Scientist: The target is the large ribosomal RNA subunit accumulation protein YceD, from Piscirickettsiaceae.

Target sequence: MSKRLPDLIEPSQAARNGQQYRLAIAQSRFPRLMEMLQDDGAREVDVALDFFEEPETGYPAFTLTLKTPLSLQCQRTLEAYDEPVDETYTAVVVNDEAEAKLVPEQYDTWLLEAPKLNPWQMIEDELLLAIPQVPRKPGEPLVWLDGDAAAEAEENPFAALKDLMKKH

Starting minibinder: GEFSFDPEALRRSIKRASPSTREILEEVLAVSSTADEVVEELLRRADEFTKRHMREIARIFRANFKNGGIVLPLLVRRRRR

The predicted pose of the binder on its target:
Amino acid sequence: MSKRLPDLIEPSQAARNGQQYRLAIAQSRFPRLMEMLQDDGAREVDVALDFFEEPETGYPAFTLTLKTPLSLQCQRTLEAYDEPVDETYTAVVVNDEAEAKLVPEQYDTWLLEAPKLNPWQMIEDELLLAIPQVPRKPGEPLVWLDGDAAAEAEENPFAALKDLMKKH
Amino acid sequence: GEFSFDPEALRRSIKRASPSTREILEEVLAVSSTADEVVEELLRRADEFTKRHMREIARIFRANFKNGGIVLPLLVRRRRR
Repeated sequence: MSKRLPDLIEPSQAARNGQQYRLAIAQSRFPRLMEMLQDDGAREVDVALDFFEEPETGYPAFTLTLKTPLSLQCQRTLEAYDEPVDETYTAVVVNDEAEAKLVPEQYDTWLLEAPKLNPWQMIEDELLLAIPQVPRKPGEPLVWLDGDAAAEAEENPFAALKDLMKKH
Repeated sequence: GEFSFDPEALRRSIKRASPSTREILEEVLAVSSTADEVVEELLRRADEFTKRHMREIARIFRANFKNGGIVLPLLVRRRRR
């Protein structure tokens, strides 16, 4: 288990060795993420990154776990709030579509575009992807807004009632 | 280092992507003549993308464009309306 994150990882070697990384990284180490945050990024991202050989294919695979609070602007109130990130992403590393087709359906595939994986870019990308489309402070009831898409109301009896009211 | 735009190298990266990401990128290339137009079209369609699309697009752009790493933050901002 390593407490340092290298600049580049060869996925096949890391998987053969069962390489594990455990560390806390200041959010400020991620410049693209910092552009999204409302604070100075002094808080840390707890990172767990585990490489393994996928048992069915033998292909290299990894599990990335990220835990951190992100200071985001609430879309409704415009105030800063903490969005909890607790994400786990597991993928099998592949070189092309032919290899991807052999991977069991339960895994995402990670297309390797360069000979080695950049874990710093991977972590930052996953943190960016964890930002919700509509950041909202928890504990506030939703307010019906004009033009808001109706909640998916299939199999919801209330949706049928709303349709009758609109038809008058 | 700096990456020059090479349409054939980009098409090779796209062929290696998942089928749905490849279809998106081929459609974008069909209506775009420059790298700036490609990015603009991706941003216009950002609401359509899953996380898997976004990961693959991010990796392809980092591999093929000098400033390719900026595409993902731009897509994330566009989806957040």

Colleague: Every structure and change in binding here is a computer prediction, with no lab measurement behind it.

Scientist: The first candidate swaps I60V, L72M and V76I into the binder. I60 grazes the target's E113, L72 rests on D125 and L128, and V76 on M36 and L128. What happens?

Colleague: It scores far below the starting design, our reference, with no reliable placement on the target. The nonpolar fit may be shape-sensitive, but no single swap can be blamed.

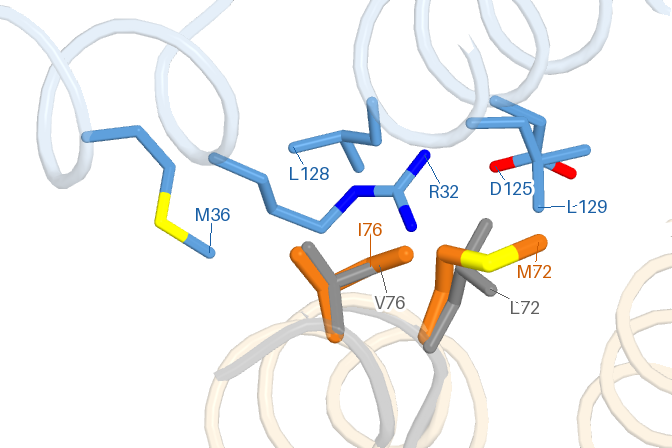
L72M and V76I (old side chains gray, new orange) near target residues M36, D125 and L128 (blue). The close-ups each come from a single predicted structure, whose polar contacts are dashed; the description keeps to bonds found in a majority of the models.

Scientist: What about A17R with R55F? A17 brushes the target's E97 and L111. R55 lies against Y89, E126 and L129, forming salt bridges with D108 and E126.

Colleague: The pair is predicted to be very harmful, leaving the complex unsettled. Phenylalanine cannot pair with those acids, a plausible cause.

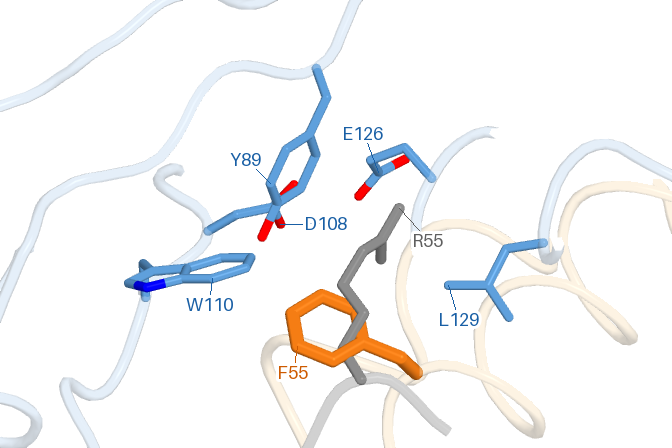
R55F near target Y89, D108, E126 and L129.

Scientist: And L72F, P73D and R80S? Besides L72's contacts, P73 meets the target's R32 and L128, and R80 meets I131 and Q133.

Colleague: They are predicted to be harmless, though not kept. F72 also reaches L129 and D73 forms a salt bridge with R32, but D73 leaves L128 and S80 makes only light contact. Gains and losses may cancel.

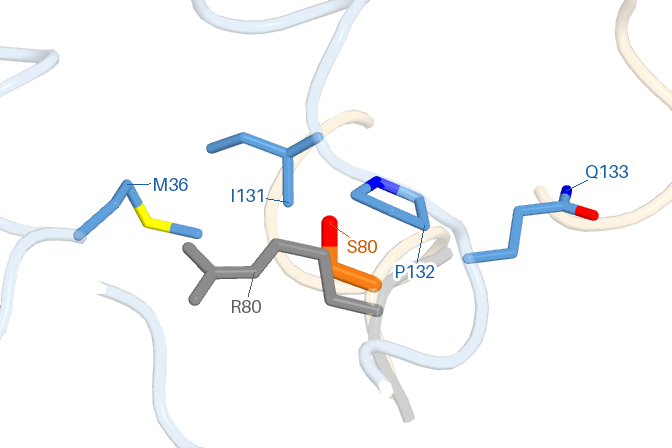
R80S near target I131, P132 and Q133.

Scientist: How does A63D fare alone? That alanine sits against the target's E113.

Colleague: It scores far below the reference. Aspartate puts negative charge beside the glutamate, so repulsion is the likely reason.

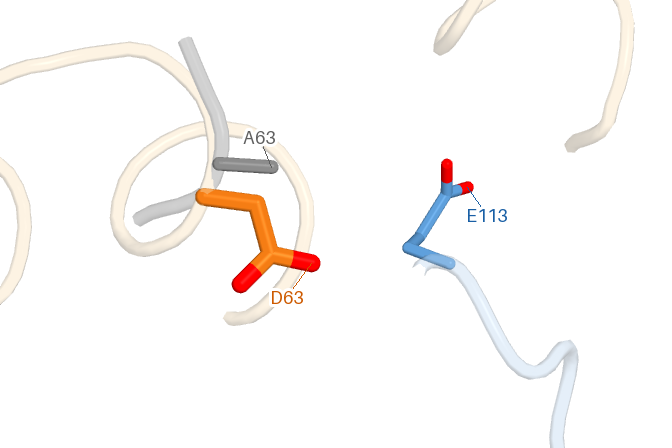
A63D beside target E113.

Scientist: Next come P19E, R59K and R77K. P19 touches the target's E97. R59 rests on W110 and hydrogen-bonds to L111's backbone, while R77 does likewise with M36 and E35's backbone.

Colleague: The set is predicted to be harmful. K59 keeps both contacts, but E19 hardly reaches E97, K77 drops the E35 bond, and binder S13 loses its bond to E113. Any of these could contribute.

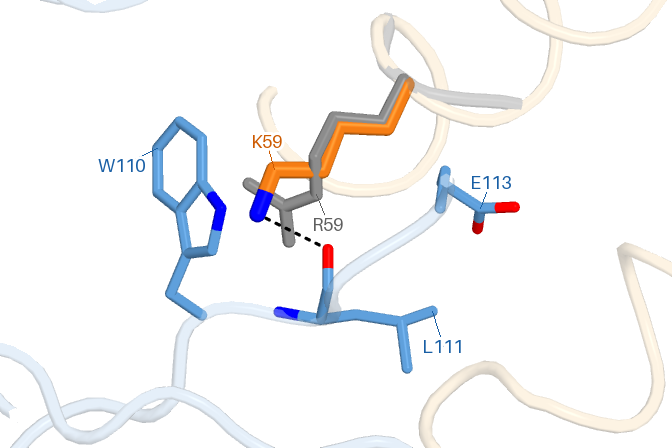
R59K near target W110, L111 and E113.

Scientist: What of F65S with R80A? F65, on a binder strand, has no consistent target contact; R80 leans on I131 and Q133.

Colleague: This scores above the reference and replaces it. S65 stays clear of the target, and A80 only skims Q75, P132, Q133 and P135. The contacts don't explain the gain.

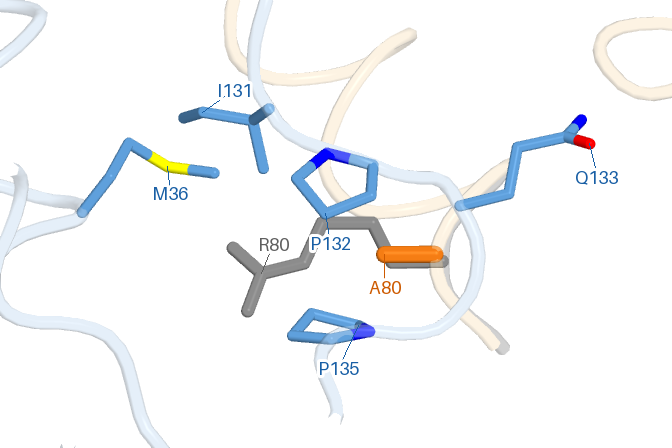
R80A near target I131, P132, Q133 and P135.

Scientist: Now R16Q, A17L and R62G? R16 touches the target's L111, bonds to the N95 and L112 backbones, and pairs with E113. A17 grazes E97 and L111. R62 meets Q121 and pairs with D125, though near positive R32.

Colleague: Together they are predicted to be harmful. Q16 contacts D96 and L111, L17 has no lasting contact, and G62 scarcely reaches Q121. Losing the arginines' salt bridges and backbone bonds probably matters.

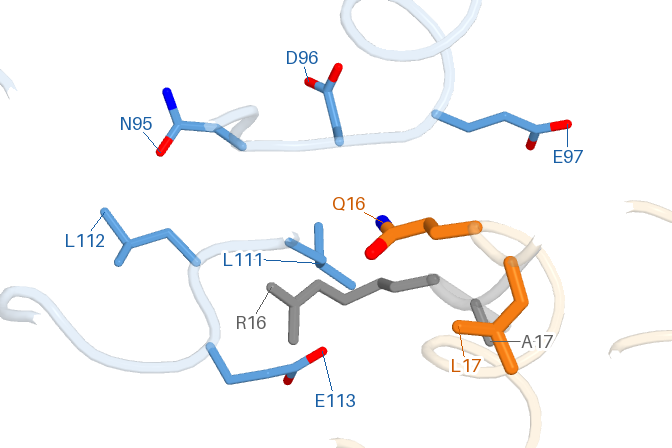
R16Q and A17L near target N95, D96, L111, L112 and E113.

Scientist: And A17E with A63L? Both alanines make faint contact, A17 with the target's E97 and L111, A63 with E113.

Colleague: That candidate scores below the reference. E17 stays near acidic E97, L63 presses on E113, and binder R16 loses its salt bridge there. Crowding or charge repulsion could be responsible.

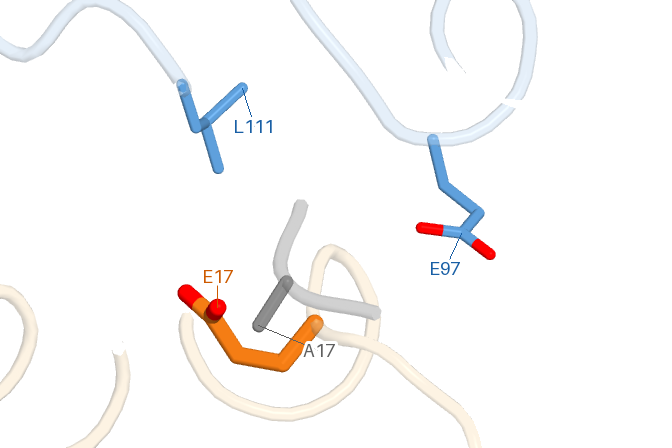
A17E near target E97 and L111.

Scientist: What about M54I, I60V and V76Q? M54 rests on the target's L129, I60 brushes E113, and V76 now nestles against M36, L128 and I131.

Colleague: They score far below the reference, without a dependable bound structure. Polar glutamine seems ill-suited to that greasy patch, though I60V also recurs from the first candidate.

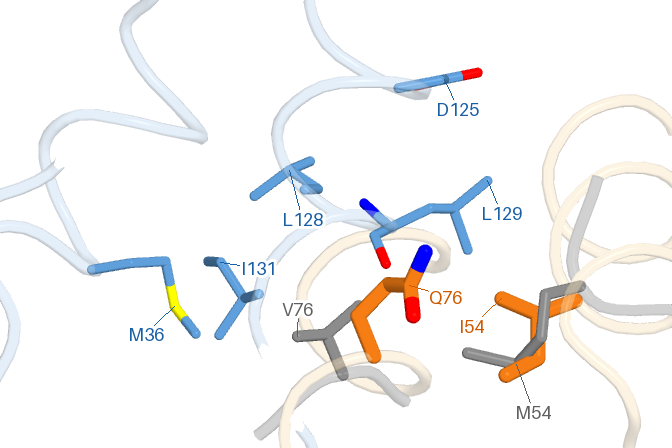
V76Q and M54I near target M36, L128, L129 and I131.

Scientist: Then A58Y with V76M? A58 just reaches the target's D125, and V76 occupies that same patch.

Colleague: They are predicted to be strongly harmful, and the binder's position becomes uncertain. Both add bulk, perhaps too much. Every replacement of V76 so far accompanies a large drop, though never in isolation.

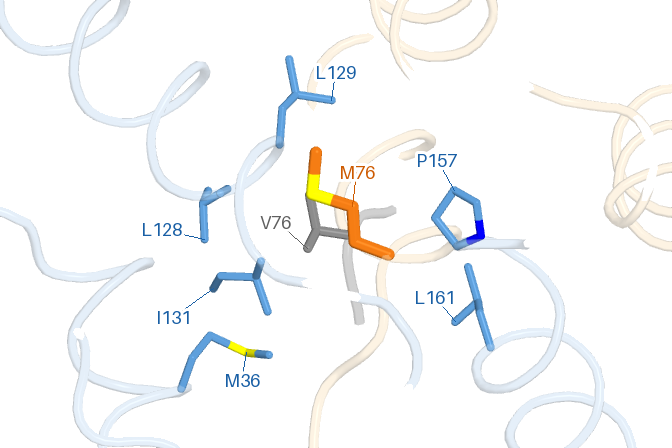
V76M near target M36, L128 and I131.

Scientist: What does L75I do? This leucine shares V76's helix but has no regular target contact.

Colleague: It is predicted to be helpful and becomes the reference. I75 stays off the target too, while binder R62 gains a hydrogen bond to Q121. The effect is presumably indirect.

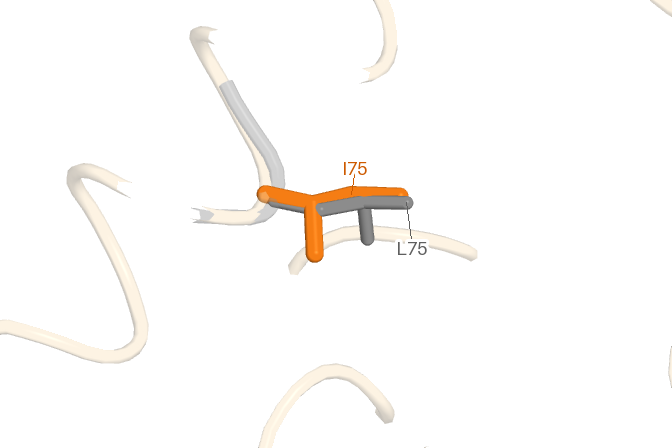
L75I, with no target residue close enough to draw.

Scientist: How about A58S, R79L and A80V? A58 grazes the target's D125, R79 lies on Q133, and A80 now rests on P135.

Colleague: The trio scores above the reference and carries forward. S58 hydrogen-bonds to D125, L79 and V80 keep their partners, and binder R81 gains a backbone-to-backbone bond with Q133, although V76 leaves M36. The new bonds may help, but the swaps share the credit.

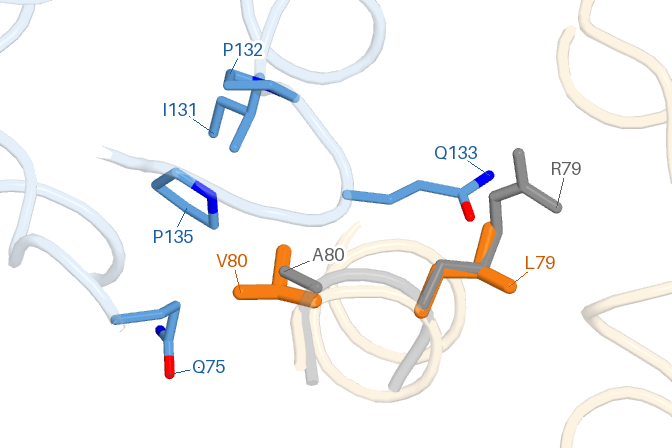
A80V and R79L near target Q133 and P135.

Scientist: And S13T with L72W? S13 hydrogen-bonds to the target's E113; L72 lies across D125, L128 and L129.

Colleague: These are predicted to be very harmful. The binder shifts, T13 loses its contact, and W72 merely brushes Q133. Tryptophan may be too large where phenylalanine once fitted.

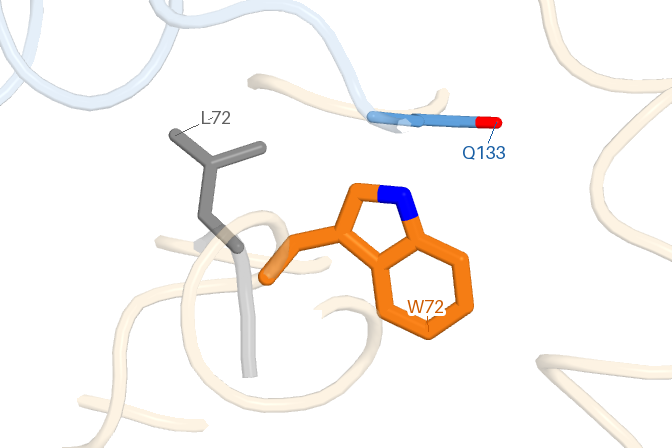
L72W near target Q133.

Scientist: What about R55V with V80F? R55 pairs with the target's D108 and E126, and V80 touches P135.

Colleague: They score far below the reference, with no trustworthy arrangement. Removing R55's charge is again suspect, though F80's bulk could contribute.

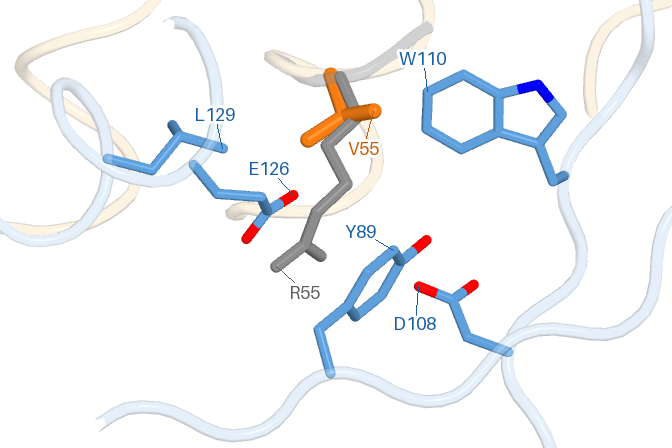
R55V near target Y89, D108, E126 and L129.

Scientist: Now S13R and R52K? S13 bonds to the target's E113, while R52 pairs with D108 and hydrogen-bonds to T109.

Colleague: The candidate scores about level, so the reference stays. R13 forms a salt bridge with E113 and bonds to its backbone; K52 keeps both partners. Similar polar links apparently serve equally well.

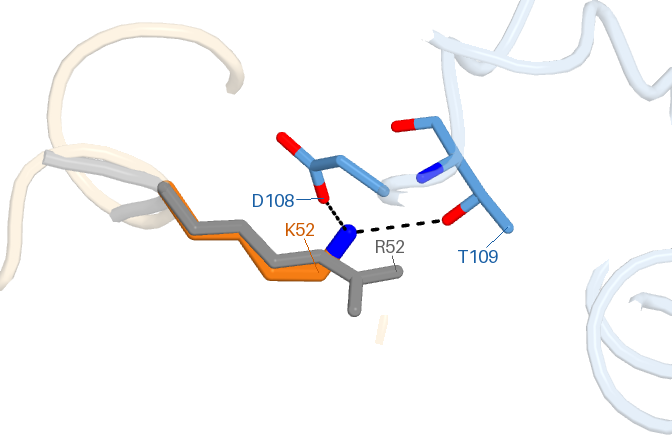
R52K near target D108 and T109.

Scientist: What of R77I alone? R77 touches the target's M36 and now holds E35 through both a salt bridge and a backbone hydrogen bond.

Colleague: It is predicted to be severely harmful, leaving no credible binding position. Isoleucine's side chain can form neither link to E35, which suggests that attachment matters.

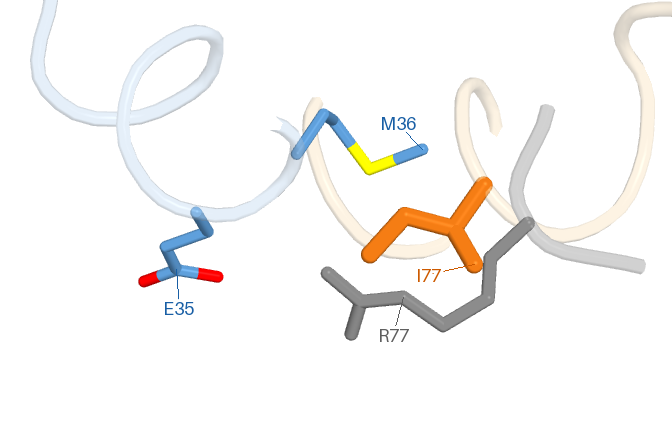
R77I near target E35 and M36.

Scientist: And R55H, R59F and L72F? R55 pairs with the target's D108 and E126, R59 rests on W110, and L72 on D125, L128 and L129.

Colleague: They score far below the reference, and the complex is poorly defined. L72F appeared in a harmless candidate, so the arginine swaps are likelier causes. Histidine is shorter and mostly uncharged.

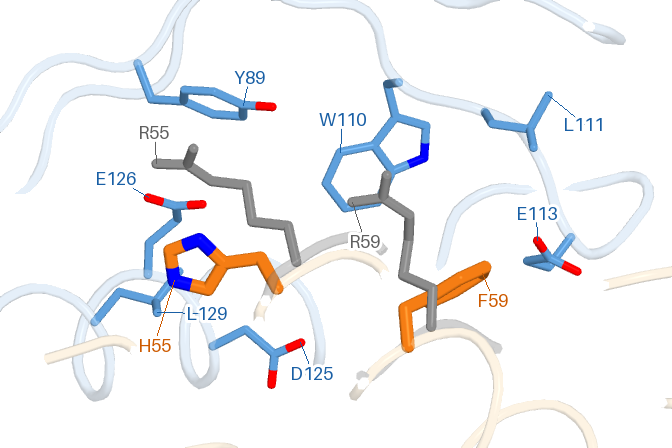
R55H and R59F near target W110, D125, E126 and L129.

Scientist: Which design is best overall?

Colleague: The one carrying A58S, F65S, L75I, R79L and R80V. It scores far above the start, with a confidently predicted interface.

Final sequence: GEFSFDPEALRRSIKRASPSTREILEEVLAVSSTADEVVEELLRRADEFTKRHMREISRIFRANSKNGGIVLPLIVRRLVR

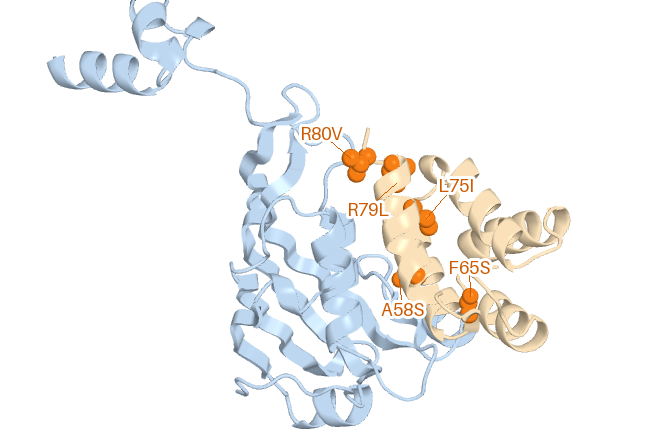
The final complex, target pale blue and binder pale orange, with side chains that differ from the start as orange spheres.

Scientist: So what does this target want from a binder?

Colleague: The predictions favor arginines facing its acids: binder R16 at E113, R55 at D108 and E126, R62 at D125, and R77 at E35. Only R77's role is isolated by a single swap. Position 52 accepts arginine or lysine, and a small hydrogen-bonding serine at 58 suits D125.

They also favor modest nonpolar side chains, with binder M54, L72 and V76 covering the target's L128, L129 and I131, and L79 and V80 against Q133 and P135. They disfavor an acid at 63 and stripping the charge from 55 or 77. More tentatively, they argue against replacing V76 or putting large rings at 58 or 80, or tryptophan at 72.